Reshaping a nanobody against a Pseudomonas lipoprotein

An arginine on one strand of a putative Pseudomonas lipoprotein offers a binder two things: a charged tip to pair with and a long stem to lean on. This protein, possibly just one domain of it, was the target for a nanobody.

Target: MHVNGNKPAWNVNVSGKGMVLEREGLAPLALPYVEEKLPDGSFSVSSEANNQRIEIWVAPQRCVDSVNGSVQHLTAELRINGQAQRGCGYYGGSRDE

Starting nanobody: QVQLVESGGGLVQPGGSLRLSCAASGFTSSIGAMAWFRQAPGKEREGVSWLFFLFGSPTYVDSVKDRFTISRHNANNTVYLQMNMLKPEDTAIYYCAAERPYYTGGGDPYVDYWGQGTQVTVSS

Folding the sequences together gives this model.
């Protein structure tokens, strides 16, 4: 699963190997995660790093990238210590595919 | 017709508290987000807090973090802004705003609807 947002730029790749979080101007974080299933095909993944709780909340809802206008199948929210940032996402292939 | 009606503004001493309410009516479909903006005299309107309705996620501008809390009454599409430890620099007209569920991948909510505003004055 890949999710990304803008203003500020962030992206997350979630796989069986873990969660990789990249944020504008910060070093990448590679983290283990715990998944929680939610209603209606939604789910969340959570982890901790550097005294921060990091969560990705995902819903299977159509999402438009605010910068390039591309349409994706997932809506996502990155939460860091309870503060949310919106994003879009998709299942399957990563940038390295 | 969609309407946003703010209430709860007023005059308060520094260190005091106010709770703003915004009642949303006239929606036939879901709301994507609701937000509070403010405009101080001689300044540009700025975002204060957002509540994204998809997961109930809040966010805040740094200057009000830990002092203000945005919340929602479940089925009534009413949002609140609890403002604690108020400072003179919080003096402004506070506006409620709403976004349809566009589900965009970043930035502040796109405001589709504005309220008329409520005055908050913090002075001794």
């Amino acid at each position: 699963m890949h999710v990304n947002g803008n203003k500020p730029a962030w992206n997350v790749n979630v796989s069986g190997k873990g969660m990789v979080l990249e944020r504008e101007g910060l070093a990448p974080l590679a983290l283990p995660y715990v998944e929680e299933k939610l209603p209606d095909g939604s789910f969340s993944v959570s982890s901790e790093a550097n005294n921060q709780r990091i969560e990705i909340w995902v819903a299977p809802q159509r999402c438009v990238d605010s910068v390039n206008g591309s349409v994706q199948h997932l809506t996502a929210e990155l939460r860091i210590n309870g503060q949310a940032q919106r994003g879009c996402g998709y299942y399957g292939g990563s940038r390295d595919e | 017709q969609v309407q946003l009606v703010e209430s709860g503004g007023g005059l308060v001493q520094p260190g005091g508290s106010l709770r703003l309410s915004c009642a949303a009516s006239g929606f036939t479909s879901s709301i994507g987000a609701m937000a509070w903006f403010r405009q101080a005299p001689g300044k540009e309107r700025e975002g204060v807090s957002w509540l994204f309705f998809l997961f109930g996620s809040p966010t805040y501008v740094d200057s009000v973090k830990d002092r203000f809390t945005i919340s929602r009454h479940n089925a009534n599409n009413t949002v609140y802004l609890q403002m604690n430890m108020l400072k003179p620099e919080d003096t402004a007209i506070y506006y409620c705003a709403a976004e349809r569920p566009y589900y965009t991948g970043g930035g502040d909510p796109y405001v589709d609807y504005w309220g008329q505003g409520t005055q908050v004055t913090v002075s001794s």

Both the structures and the binding changes described here were computed, not measured. Numbering runs sequentially along each chain rather than following an antibody scheme, and every replacement is in the binder.

That arginine, the target's R86, initially met both F52 of the binder's CDR2 loop and E99 of its CDR3 loop. The rest of CDR2 lay across neighbouring strands, while CDR3 reached the target's N6 and V64.

The first trial combined F52→M, F55→M, Y103→T and G106→R. F52 had rested on the target's A84 and R86, F55 on W57, V58, A59 and E77, and Y103 on Q61 and T75, while G106 grazed N6, S66 and R86. The set likely made a far looser binder, and no reliable pose emerged. Losing three aromatic rings may have stripped away too much packing, though no single replacement can be blamed.

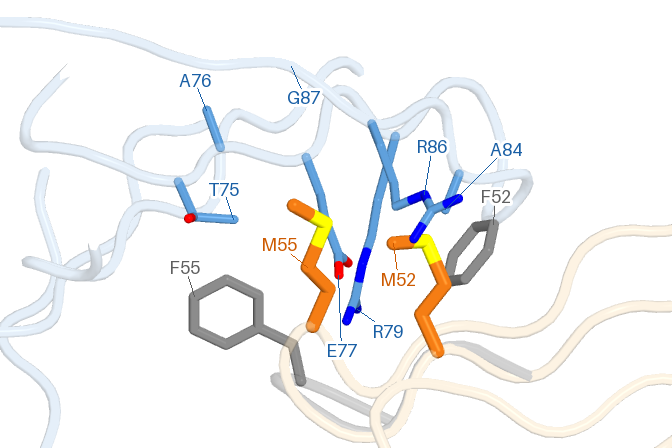
F55→M and F52→M overlaid on the earlier pose near the target's E77 and R86, with old side chains gray, new ones orange and target residues blue. Throughout, dashed lines are the polar contacts of just the one model drawn; the description keeps to bonds found in a majority of the models.

Next came P109→I in CDR3, where the proline only brushed the target's R86. Predicted binding was enhanced, making this the best design so far. Isoleucine hardly touched R86 either, but the binder's G106 and D108 gained hydrogen bonds to it through backbone atoms, and D108 formed a salt bridge with the target's K7. Removing the rigid proline probably let the loop resettle, at the cost of a bond from G105 to the target's N6.

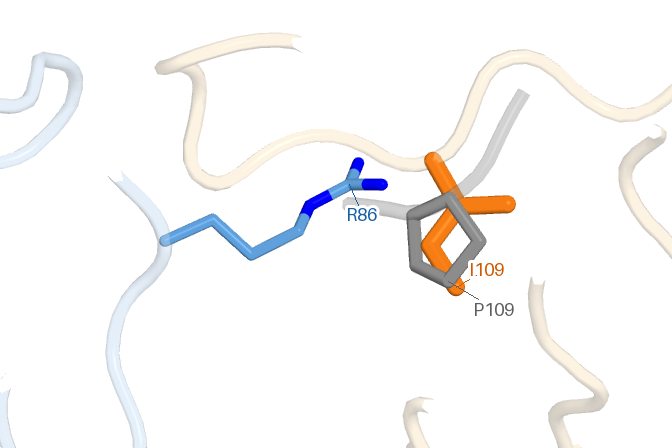
P109→I beside the target's R86.

Y103→R was then paired with I109→D. The tyrosine had lain against the target's Q61 and T75, sharing a backbone hydrogen bond with V64, and the isoleucine skimmed R86. Modelled binding was severely impaired, with no dependable pose. Perhaps nothing in this loop compensated for the missing ring.

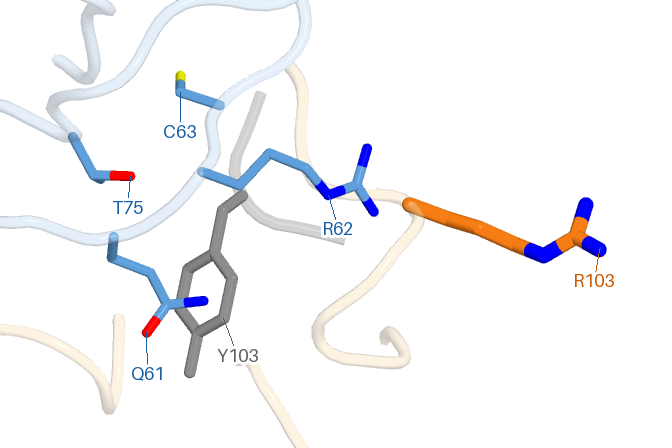
Y103→R overlaid on the earlier pose near the target's Q61 and T75.

The fourth trial tested F55→V and G105→I. F55 covered the target's W57-to-A59 stretch and E77, and G105 bonded backbone to backbone with N6 and V64. The pair likely loosened binding greatly, and the nanobody could not be placed with confidence. Valine may be too short for that patch, or isoleucine too bulky for such a close approach.

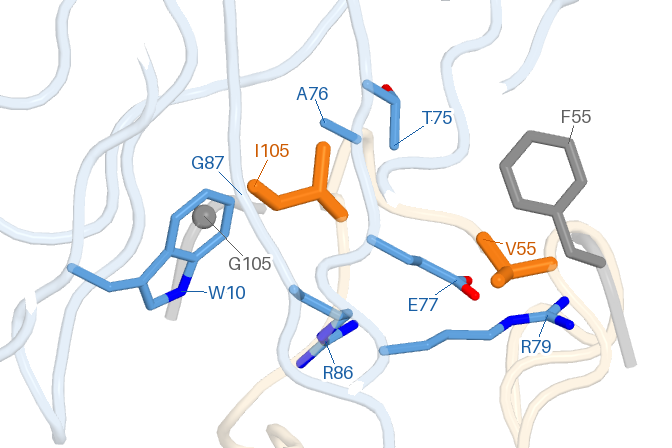
G105→I and F55→V overlaid on the earlier pose near the target's E77, R86 and G87.

E99→Y and Y103→N were examined together. E99 formed the salt bridge to the target's R86, and Y103 still rested on Q61 and T75. Predicted binding was sharply diminished, leaving no trustworthy pose. The loss of a charge pair, a packing ring or both could explain it.

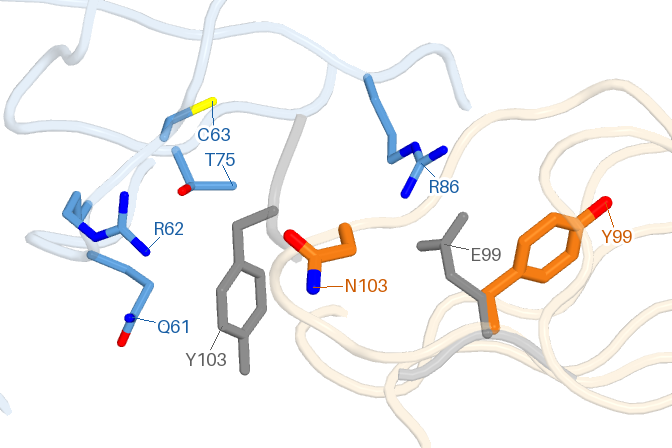
Y103→N and E99→Y overlaid on the earlier pose near the target's Q61, T75 and R86.

The sixth trial made P101→Q, Y103→R, T104→S and I109→D. P101 had no lasting contact, Y103 held the target's Q61, T75 and V64, T104 lightly touched the area around V64 and G87, and I109 grazed R86. Computed binding improved, and all four were carried forward.

S104 now made backbone hydrogen bonds with the target's N6 and V64, bonded to the backbone of S66, and nestled against G87 and C88. The binder's Y102 took over the contacts with Q61 and the V64 backbone, Q101 and R103 leaned on V64, and D109 paired with K7. Since Y103→R and I109→D had fared badly as a pair, Q101, S104 or both apparently allowed the loop to shift into an arrangement that suited them.

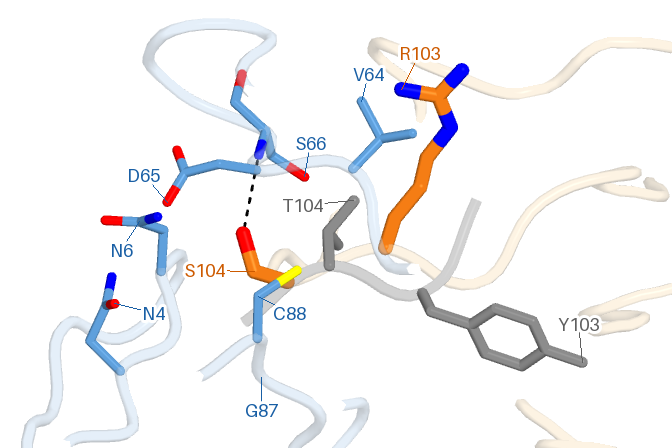
T104→S and Y103→R near the target's N6, V64 and S66, with the old binder overlaid on the new pose.

F55→Y altered the ring lying on the target's W57, V58, A59 and E77. It likely made a much looser binder than the best design so far, and no convincing pose was found. Tyrosine adds only a hydroxyl, so this patch may lack the room or a polar partner for it.

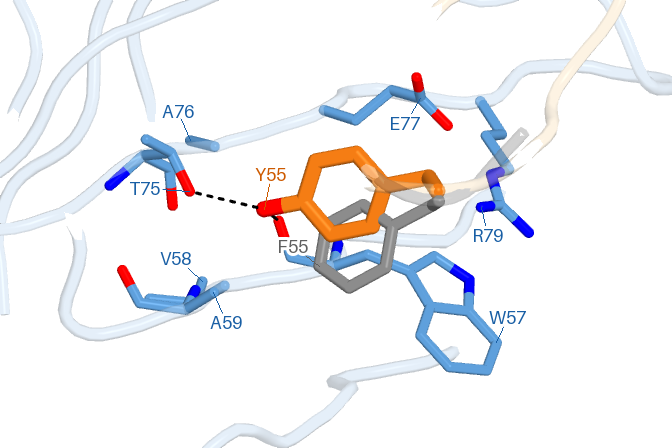
F55→Y near the target's W57, A59 and E77.

Next examined was S104→T, at the serine tucked among the target's N6, V64, S66, G87 and C88. Predicted binding fell steeply, without a reliable pose. Threonine had been tolerated when this position barely reached the target, but its extra methyl probably could not fit the closer arrangement.

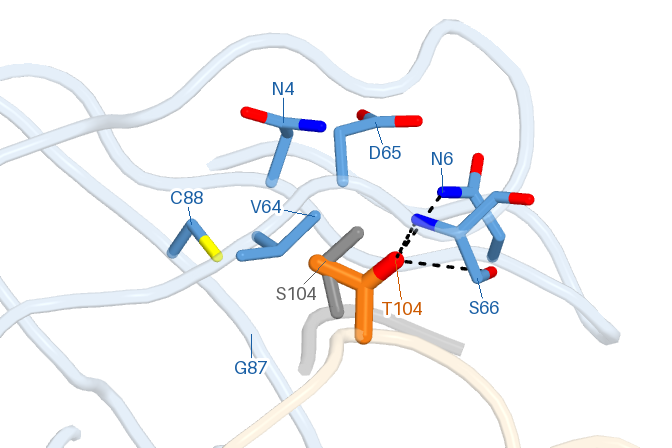
S104→T near the target's N6, V64, S66 and G87.

The ninth trial joined I31→F, at a CDR1 position with no persistent contact, to E99→D, at the partner of the target's R86. Modelled binding improved, and both were kept. F31 made no steady contact either, and D99 preserved the salt bridge. The binder's F52 gained the target's Q85, while R103 eased off V64. The shorter acid may have drawn the surfaces together, but its effect cannot be separated from that of F31.

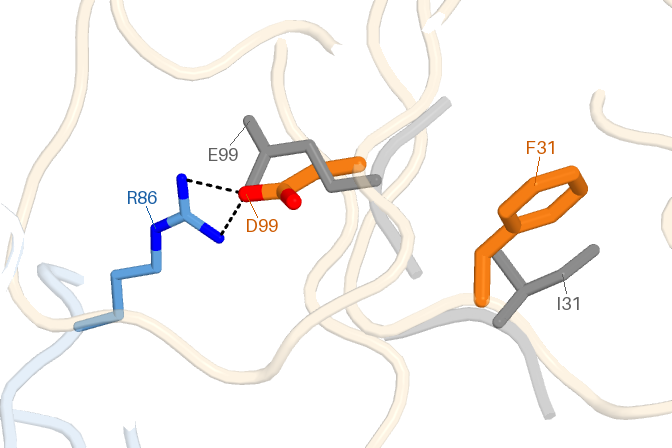
E99→D and I31→F, with the target's R86.

G107→K changed a CDR3 glycine that had no consistent target contact. It likely made the binder far looser, and the pose became uncertain. The loop may need glycine's flexibility here, or the lysine may have been repelled by the target's nearby K7.

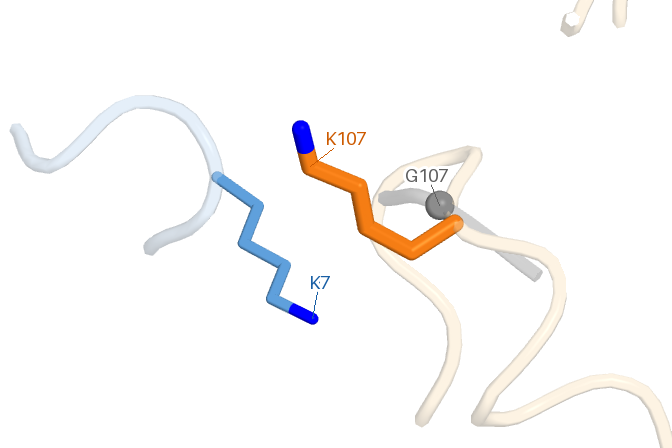
G107→K overlaid on the earlier pose near the target's K7.

R103→Y was examined next, at an arginine that only skimmed the target around V64, S66 and R86. Predicted binding was greatly diminished. Yet the tyrosine settled against V64, and its backbone bonded to R86. These contacts do not explain the loss, a reminder that touching more need not mean scoring better.

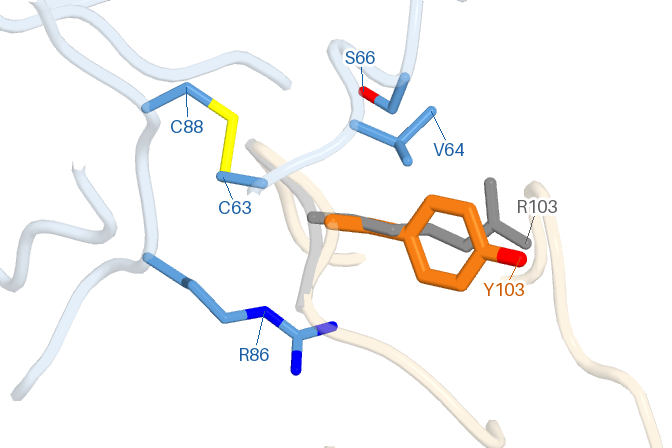
R103→Y near the target's V64, S66 and R86.

R100→T replaced a CDR3 residue with no stable hold on the target. Computed binding was impaired. Threonine made no steady contact either, so any cause was probably indirect, perhaps a change in loop shape.

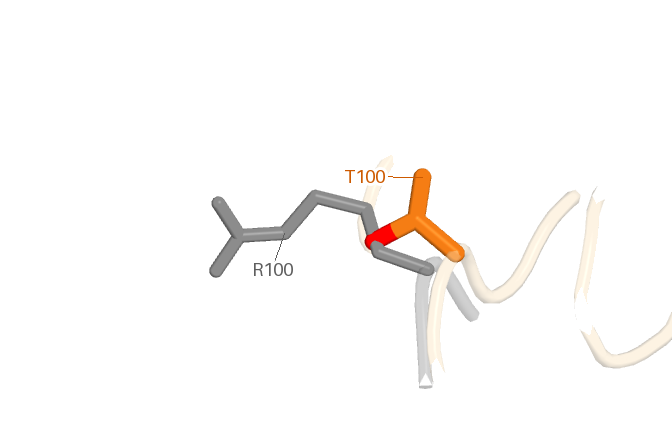
R100→T, with no target residue close enough to draw.

S57→T, in CDR2, changed a serine that hydrogen-bonded to the target's E77 and R79. It likely made a tighter binder, and became the best design so far. Threonine kept both bonds and also packed against both residues, so its methyl seems to have filled spare room. The binder's F55 reached the target's S42 as well, although K65 lost touch with Q83.

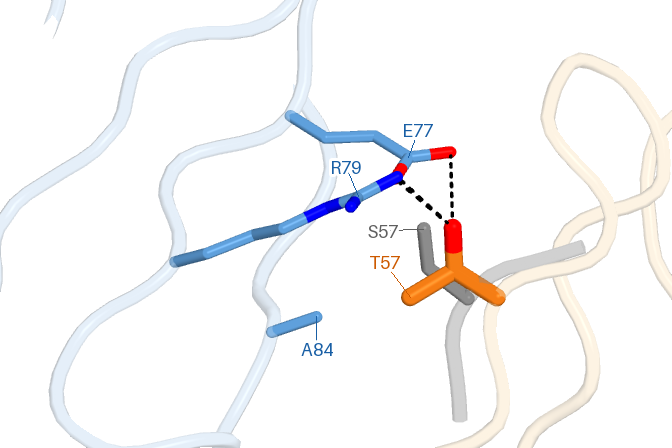
S57→T near the target's E77, R79 and A84.

The fourteenth trial examined T57→S, D99→E, Q101→D and R103→Y. T57 held the target's E77 and R79, D99 paired with R86, Q101 leaned on V64, and R103 brushed the same area. Predicted binding was diminished. D101 found a salt bridge to the target's R62, E99 kept R86, and Y103 met V64. But S57 retained only its hydrogen bonds, and packing against the target's S42, A84 and Q85 thinned. The new charge pair apparently could not offset reversions at 57 and 103, both of which had looked unfavorable on their own.

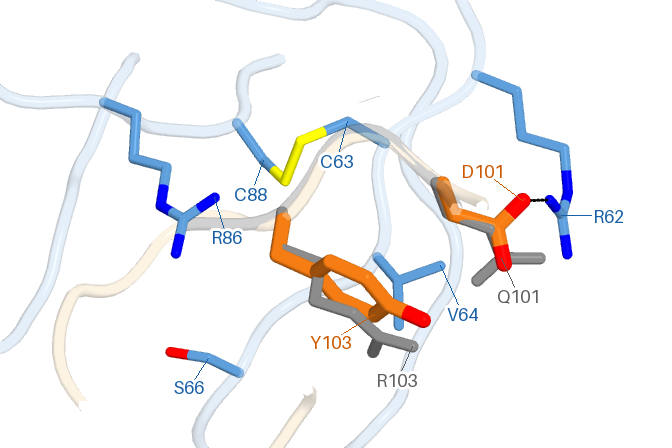
R103→Y and Q101→D near the target's R62, V64 and R86.

S104→A came with G105→Q. The serine bonded to the target's N6, V64 and S66, and the glycine's backbone to S66 and R86. Modelled binding was badly impaired, and no credible pose remained. Alanine has no hydroxyl to offer, and glutamine may have crowded a tight spot.

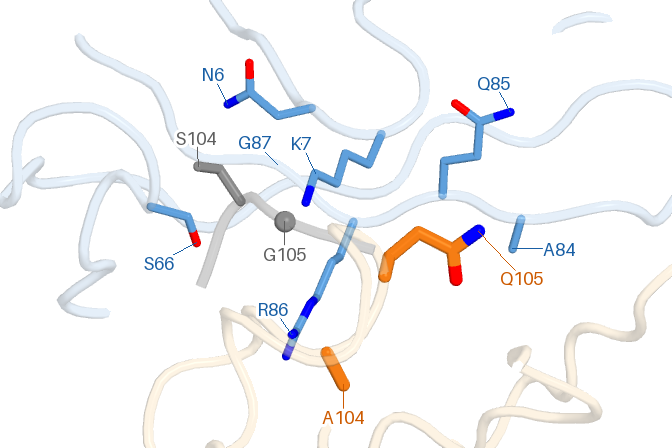
S104→A and G105→Q overlaid on the earlier pose near the target's N6, S66 and R86.

Y102→F was combined with G107→E. Y102 lay on the target's Q61, C63 and T75 and bonded to the V64 backbone, while G107 grazed K7. The pair likely made a much looser binder. F102 kept all those contacts except C63, E107 found no steady partner, and the binder's T59 slipped off the target's A84. Such modest changes hardly account for so large a drop.

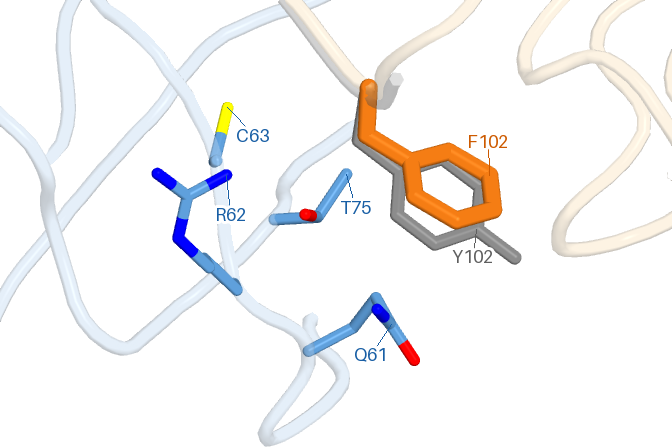
Y102→F near the target's Q61, C63 and T75.

G107→K was examined again, now in the design carrying T57, where the glycine lightly touched the target's K7. Predicted binding dropped heavily, with no reliable pose. Because variants with either charge here fared poorly, a need for glycine is a simpler explanation than repulsion, though the glutamate was never tested alone.

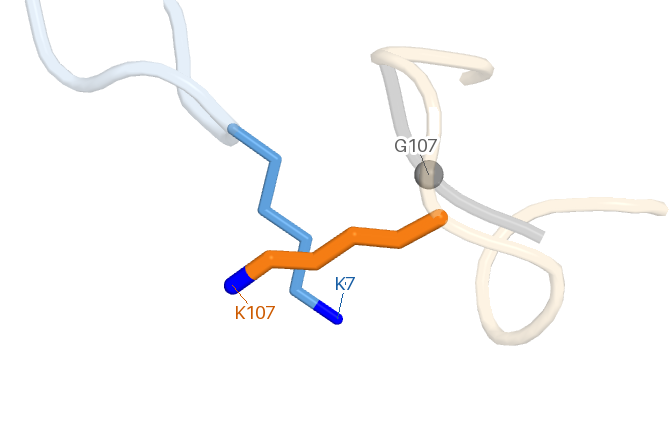
G107→K overlaid on the earlier pose beside the target's K7.

F52→Y modified the ring resting on the target's E77, A84, Q85 and R86. Computed binding was impaired. Tyrosine lost Q85, and the binder's F55 lost the target's S42, suggesting that the hydroxyl nudged CDR2 out of its close fit.

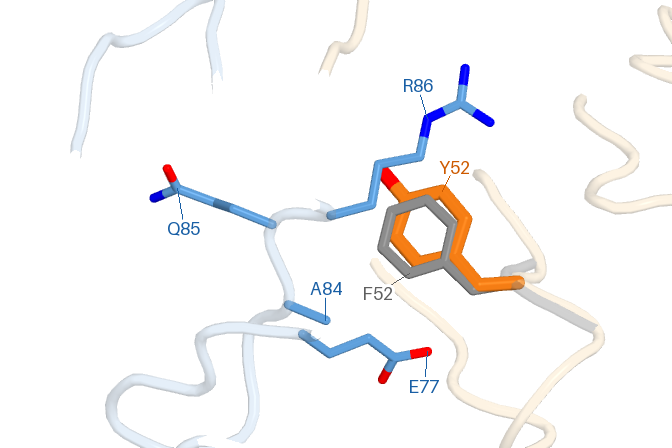
F52→Y near the target's E77, A84, Q85 and R86.

The overall best design came from the thirteenth trial, with a confidently modelled interface and far better predicted binding than the start. It carried I31→F, S57→T, E99→D, P101→Q, Y103→R, T104→S and P109→D, the last by way of isoleucine.

Final nanobody: QVQLVESGGGLVQPGGSLRLSCAASGFTSSFGAMAWFRQAPGKEREGVSWLFFLFGTPTYVDSVKDRFTISRHNANNTVYLQMNMLKPEDTAIYYCAADRQYRSGGGDDYVDYWGQGTQVTVSS

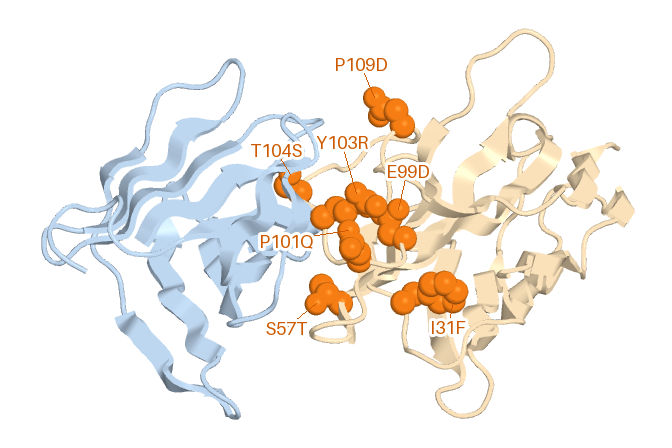
The whole final complex, with the target pale blue, the binder pale orange and side chains that differ from the start as orange spheres.

For this target, the predictions favor a CDR2 with phenylalanine at 52 against the target's A84 to R86, phenylalanine at 55 over W57 to A59, and threonine at 57 to both bond and pack with E77 and R79. L54 rested on the target's A59 and T75, and binder residues 59, 60 and 62 bonded to Q83, though none of these four was varied.

In CDR3, they favor aspartates at 99 and 109 facing the target's R86 and K7, glutamine at 101 against V64, and tyrosine at 102 on Q61 and T75. A serine at 104, followed by glycines at 105 to 107, appears to let the loop lie close along the target's N6, V64 and S66. Arginines at 100 and 103 were preferred despite making little contact. The things to avoid, by these predictions, are hydroxyls on the two CDR2 phenylalanines, extra bulk at 104, large side chains in the glycine run, and a return to tyrosine at 103 once the loop has shifted.